# Fitting a helical minibinder to a Kineosporia MoaD/ThiS family protein

A tyrosine on a strand of this Kineosporia MoaD/ThiS family protein is the landmark of the site, offering both a ring to pack against and a hydroxyl for hydrogen bonding. Beside it lie a strand leucine, a loop phenylalanine and several charged loop residues.

Target sequence: MDTTSIGHDVPVGLPLVMQPAAGGSSTVQVRARTVGEAVDALIAQYPGLGSLLLTPEHDVRRFVNIYVDAEDVRFLKGLDTIIAAGQRITLLSAVAGG

Starting binder, 78 residues: SSADDAAARRRRYMRRFARNIMGDAEERLDYLENGDTDPELLAAAVFLLNHVEGLEEFLTPEDRRVLRRIRRRLRRLQ

Co-folded model of the target and the binder:
Amino acid sequence: MDTTSIGHDVPVGLPLVMQPAAGGSSTVQVRARTVGEAVDALIAQYPGLGSLLLTPEHDVRRFVNIYVDAEDVRFLKGLDTIIAAGQRITLLSAVAGG
Amino acid sequence: SSADDAAARRRRYMRRFARNIMGDAEERLDYLENGDTDPELLAAAVFLLNHVEGLEEFLTPEDRRVLRRIRRRLRRLQ
Repeated sequence: MDTTSIGHDVPVGLPLVMQPAAGGSSTVQVRARTVGEAVDALIAQYPGLGSLLLTPEHDVRRFVNIYVDAEDVRFLKGLDTIIAAGQRITLLSAVAGG
Repeated sequence: SSADDAAARRRRYMRRFARNIMGDAEERLDYLENGDTDPELLAAAVFLLNHVEGLEEFLTPEDRRVLRRIRRRLRRLQ
């Protein structure tokens, strides 16, 4: 059995500005092994989040912060950051075009 | 006790999170103060500092002094 290829159930907390694009949900569950996989899974589930989270170059937007538990992924491995079982993601974002 | 230990761990976690958010806000202000004209940086800094307001109970007096300085920097840019 290869549980590492399946990933974990990861709760992703959404800021208010993103919730309308996620059907009003404040937390979305995704399955992922890395932050990048979690972001991709989130966008696959709610395509309207894509432009709120990522540039066309697939980089995280400058006004978006991604935390695994309390740690900003910029100081880890960015989108390659591995998510351990029991960890959660928090997204913080200003309203784009503010 | 185990409950007391858990509460202490949660408070340390929340303090670290609040400090990291403050640092992220400062990063945006640093860019703006060095001439970056992206209008979304100011909006990001405002948002991040508003989010910290919900976490102020976890900050030390020293952290709150730093937060007040960051808020003053933001006001000068608005």

All structures and binding effects here are computed, so however reasonable they look, none is a measurement.

Binder helix 1 crosses that tyrosine, target Y67, and the loop running from D69 to F75. Helix 2 covers target F63 and L92 through A94, while the binder's connecting loop pairs with target R62. Each mutant is built on and compared with the baseline, the best design so far.

## The hydrophobic patches at Y67, L92 and F63

I21->Y + E27->D is predicted to be very damaging. In the baseline, binder I21 packs against target Y67 and L92, and binder E27 forms a salt bridge with target R74. The mutant yields no reliable model of the complex. A bulky ring could crowd the patch, or the shorter acid could fall short of R74, but the two effects cannot be separated.

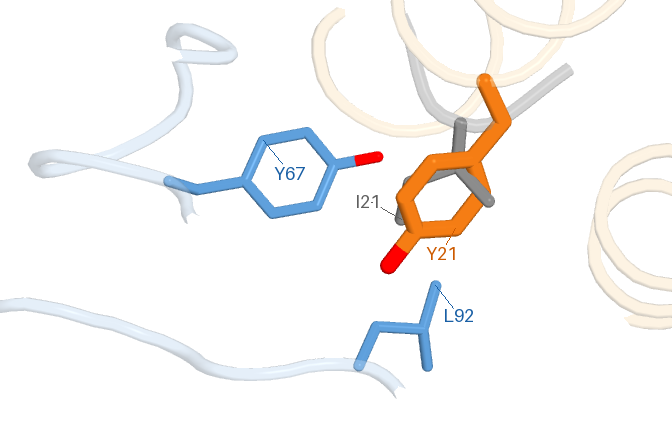
I21->Y beside target Y67 and L92, with the old side chain gray, the new one orange and target residues blue. Dashes in these pictures mark polar contacts in a single prediction; the discussion ignores those that don't recur across predictions.

A44->G ranks far lower than the baseline and leaves the binding mode uncertain. The alanine's methyl rests against target F63. Glycine removes it and also makes helices more flexible, so both packing and the stability of helix 2 may suffer.

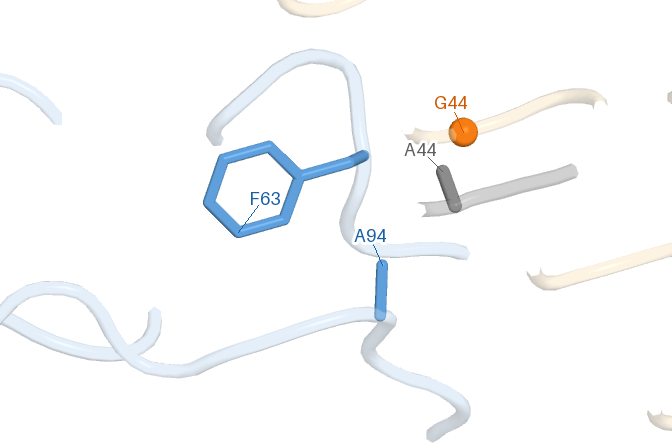
A44->G near target F63 and A94.

Y13->L + F47->Y scores far above the baseline and replaces it. On helix 1, L13 keeps the packing against target D69 and A70 but gives up the tyrosine's hydrogen bond to the D69 backbone. On helix 2, Y47 covers target L92, S93 and A94 just as phenylalanine does. No new contact explains the gain, and neither swap can take the credit alone.

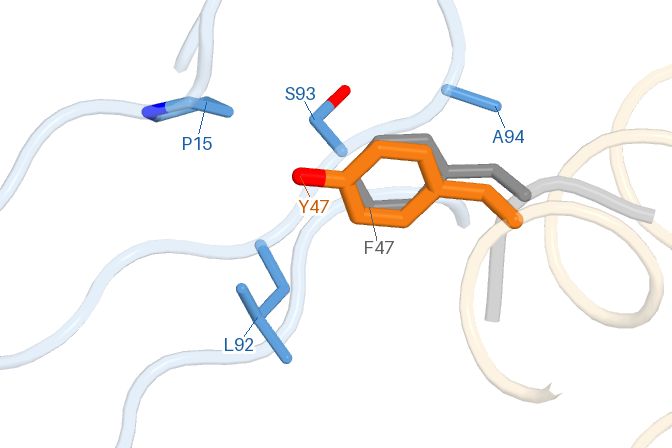
F47->Y with target P15, L92, S93 and A94.

## Helix 1 along the acidic loop

N20->R is predicted to be strongly damaging. Binder N20 hydrogen-bonds to the backbone of target A70. Arginine trades that bond for a salt bridge with target E71 and packing on D72 and F75. Elsewhere, binder D38 gains contact with target R62, while binder L13 loses D69. A positive charge looks attractive beside an acidic loop, but the long side chain may disturb how the helix sits.

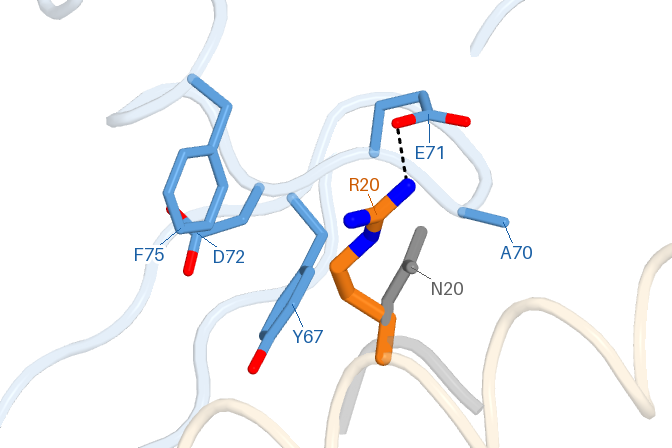
N20->R among target Y67, A70, E71, D72 and F75.

N20->H also falls far below the baseline, this time without a dependable docked structure. Histidine can donate a hydrogen bond, but its rigid ring may not fit where the small amide meets the target's A70 backbone.

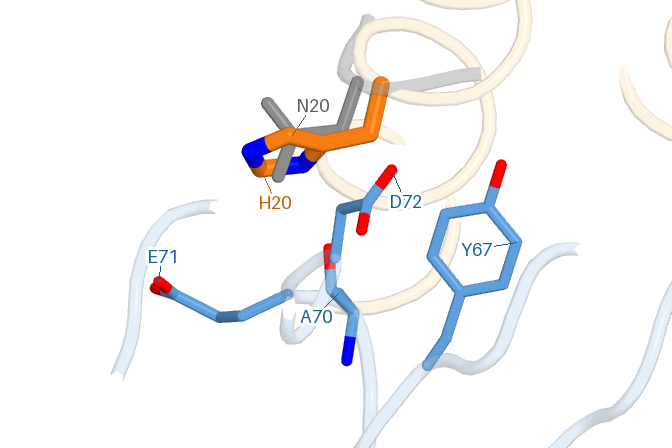
N20->H next to target Y67, A70, E71 and D72.

L13->F ranks lower. Both side chains pack on target D69 and A70, so the contacts do not account for the drop. Possibly a compact aliphatic group suits this stretch of loop better than a flat ring.

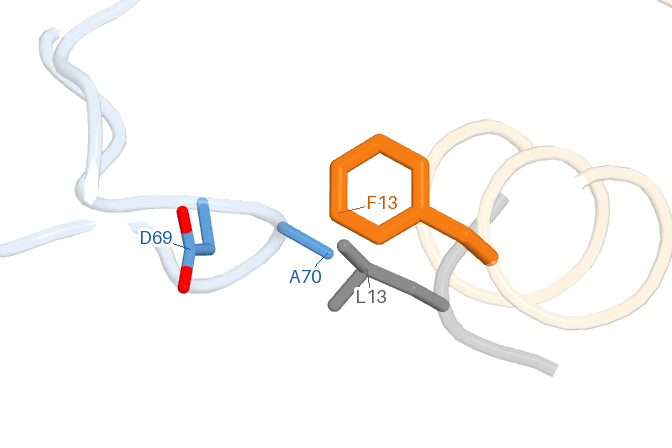
L13->F facing target D69 and A70.

## Helix 2 and the loop opposite helix 1

For L48->I, the prediction is severe damage. Binder L48 packs against target L92 in the baseline, whereas the mutant cannot be placed on the target with confidence. Isoleucine is equally hydrophobic but branches next to the backbone, which may spoil the fit or strain the helix.

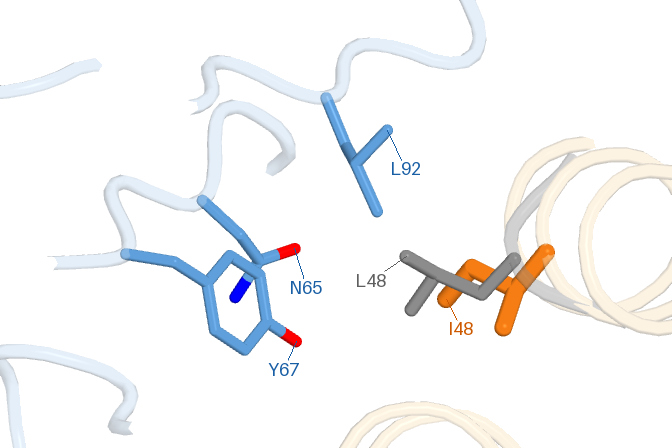
L48->I near target N65, Y67 and L92.

N20->R + E40->N scores far below the baseline, again with no trustworthy complex. The swaps replace the binder's hydrogen-bonding partner for target A70 and shorten a side chain that lies against target F63. N20->R alone already does very poorly, so this says little about N40.

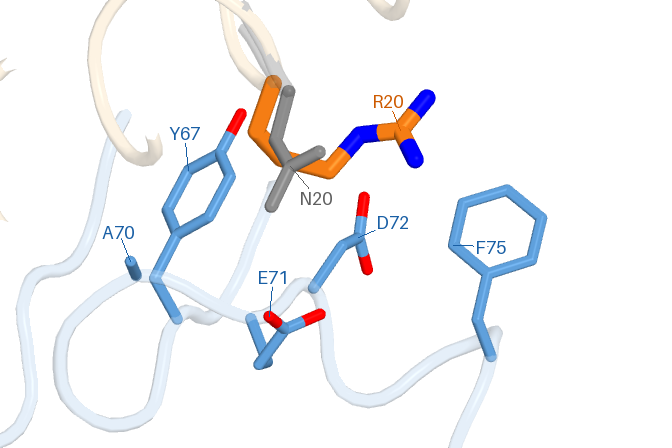
N20->R from the double mutant, with target Y67, A70, E71, D72 and F75.

A44->S is predicted to be advantageous, and it joins L13 and Y47 in the baseline. Serine packs on target F63 as alanine does, with no new hydrogen bond to explain the gain. Taken with the glycine result, this suggests that the position benefits from a small side chain and has room for a hydroxyl.

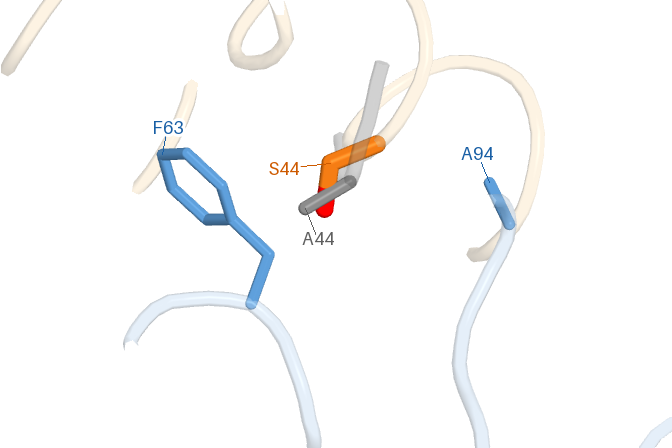
A44->S beside target F63 and A94.

On the S44 baseline, N20->R ranks lower. The arginine lies against target Y67, D72 and F75, and the bond to the A70 backbone disappears. Binder R16 also loses its packing on A70 and its salt bridge with E71, so the added contacts seem to come at a neighbor's expense.

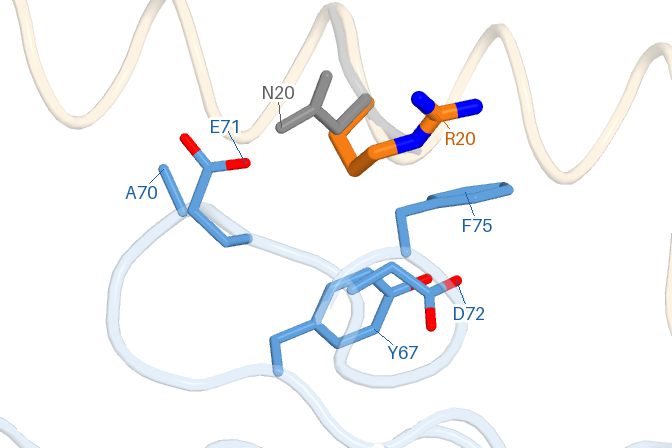
N20->R in the S44 binder, with target Y67, A70, E71, D72 and F75.

S2->P + N20->R likewise scores below the baseline. Binder position 2, at the start of helix 1, makes no lasting target contact as either residue. R20 again exchanges the A70 bond for packing on target Y67, D72 and F75, and binder L13 loses D69. Arginine is the likelier cause, given its results alone.

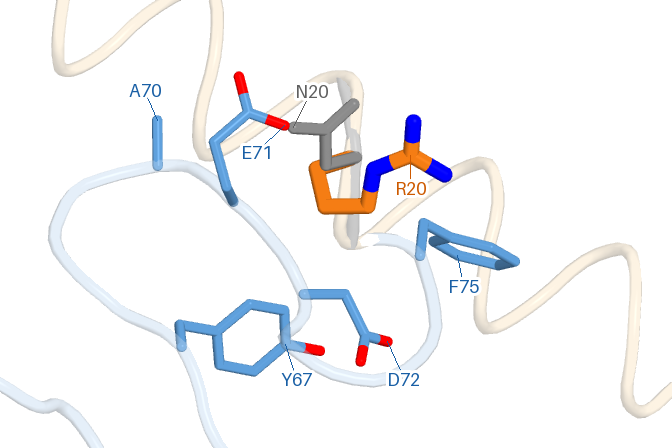
N20->R from the mutant carrying S2->P, amid target Y67, A70, E71, D72 and F75.

## The rim and the F63 patch

R10->E + E40->N is predicted to be tolerated, ranking about level with the baseline, and is not carried forward. Binder R10 has no stable target partner, whereas E10 forms a salt bridge with target R88. Binder E40 touches target F63 and V95 in this baseline, and the shorter N40 keeps only F63. The gain and loss may cancel, or both may matter little.

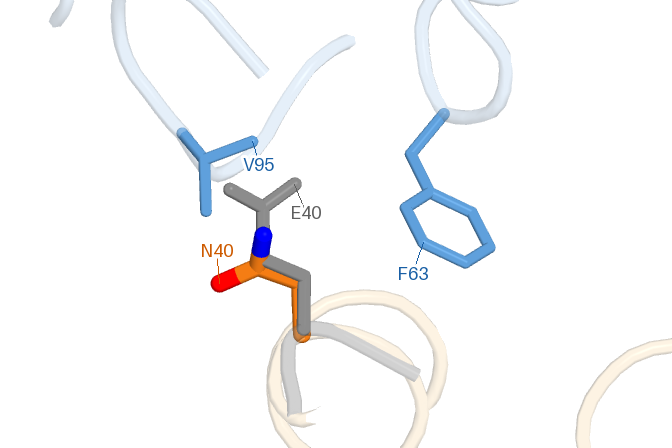
E40->N alongside target F63 and V95.

L41->V ranks much lower. Valine still touches target F63, as the leucine does, but binder D38 loses its contact with that ring. A shorter, β-branched side chain may alter the packing where the connecting loop enters helix 2.

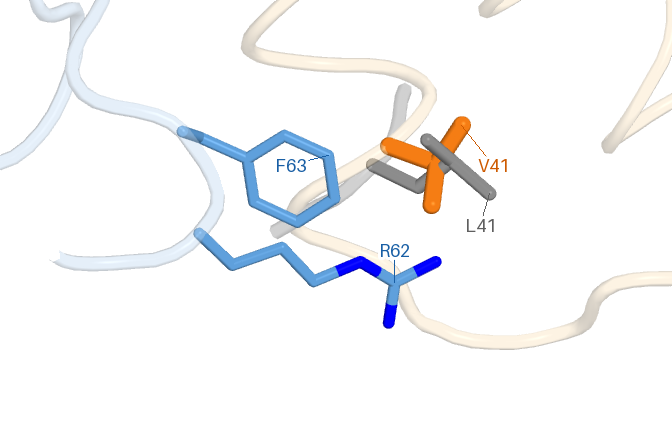
L41->V near target R62 and F63.

## Helix 1 over Y67

D24->A is predicted to be damaging. In the baseline, binder D24 hydrogen-bonds to target Y67 and forms a salt bridge with R74, although it sits close to the like-charged D72. Alanine only grazes target N65 and Y67. The lost polar interactions apparently outweigh any relief from repulsion.

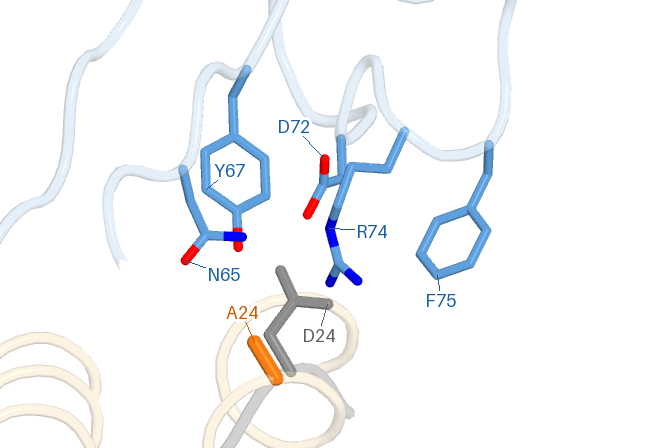
D24->A with target N65, Y67, D72, R74 and F75.

F17->W comes in far below the baseline. Tryptophan touches the same target residues as phenylalanine, Y67, A70 and T90, but binder L13 loses contact with D69. The larger ring may prop that end of helix 1 away from the loop.

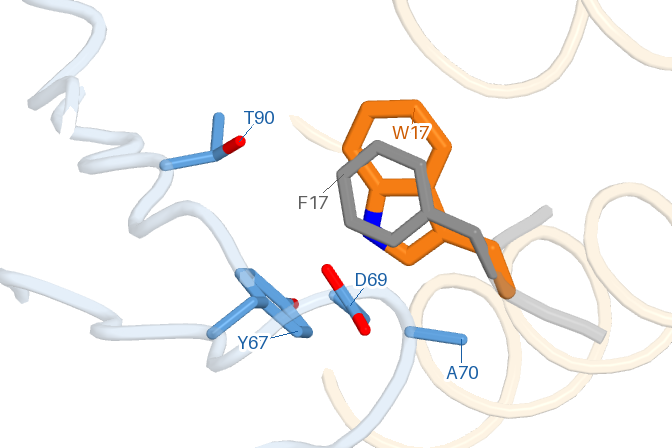
F17->W against target Y67, D69, A70 and T90.

With N20->Q + I21->R, the design ranks far lower and has no credible bound arrangement. Glutamine lengthens the amide that bonds to the target's A70 backbone, while arginine puts a charge where isoleucine packs on target Y67 and L92. Either could be responsible.

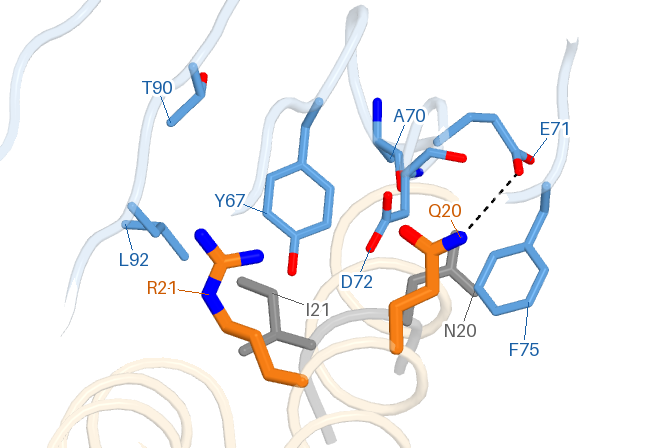
N20->Q + I21->R with target Y67, A70, E71, D72, F75, T90 and L92.

N20->T + D38->G is predicted to do heavy damage. Threonine preserves the bond to the target's A70 backbone and adds packing on Y67 and D72. Glycine, in the binder's loop, gives up the aspartate's salt bridge with target R62 and its contact with F63. That loss is a plausible cause, though threonine's poor fit in helices could contribute.

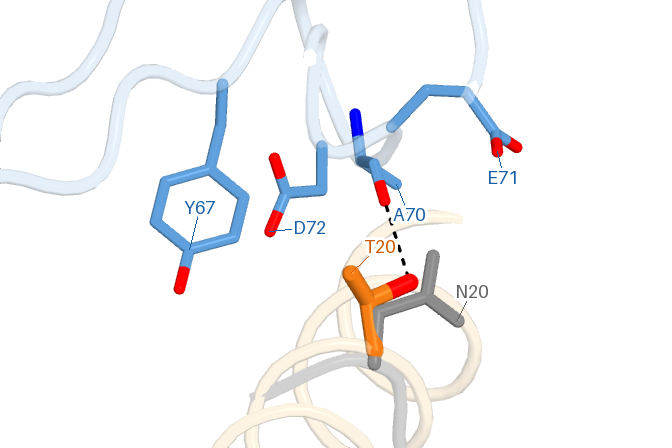
N20->T beside target Y67, A70, E71 and D72.

## What the target wants

The best design carries Y13->L + F47->Y + A44->S. It ranks far higher than the starting binder, and its interface is predicted with confidence.

Final binder: SSADDAAARRRRLMRRFARNIMGDAEERLDYLENGDTDPELLASAVYLLNHVEGLEEFLTPEDRRVLRRIRRRLRRLQ

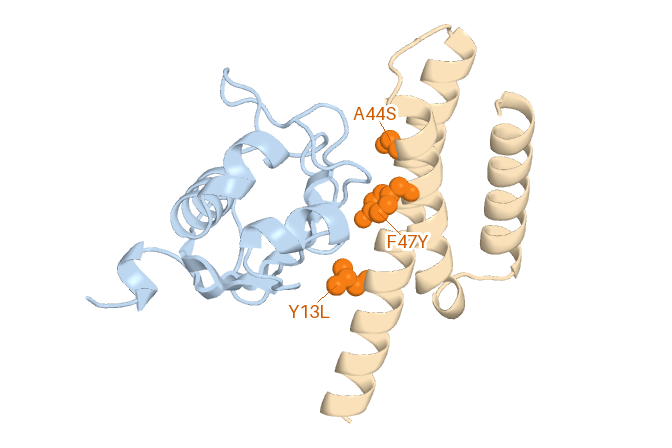
The final complex, with the target pale blue, the binder pale orange and side chains that differ from the start as orange spheres.

The predictions favor a closely fitted hydrophobic center, with binder F17 and I21 on target Y67, and I21, Y47, L48 and H51 around target L92. At target F63, they favor leucine at binder position 41 and a small serine at 44. Against the D69 and A70 loop, leucine at 13 does better than phenylalanine.

Among polar positions, they favor asparagine at 20 for the A70 backbone and aspartate at 24 for Y67 and R74. The best model also keeps binder R16 paired with target E71, E27 with R74, and D36 and D38 with R62, though no single swap tests those pairs.

The swaps to avoid, by these predictions, are a larger ring at 17, β-branching at 41 or 48, glycine at 44, and arginine or histidine at 20. Even conservative swaps can be costly here, and extra contacts do not necessarily improve predicted binding.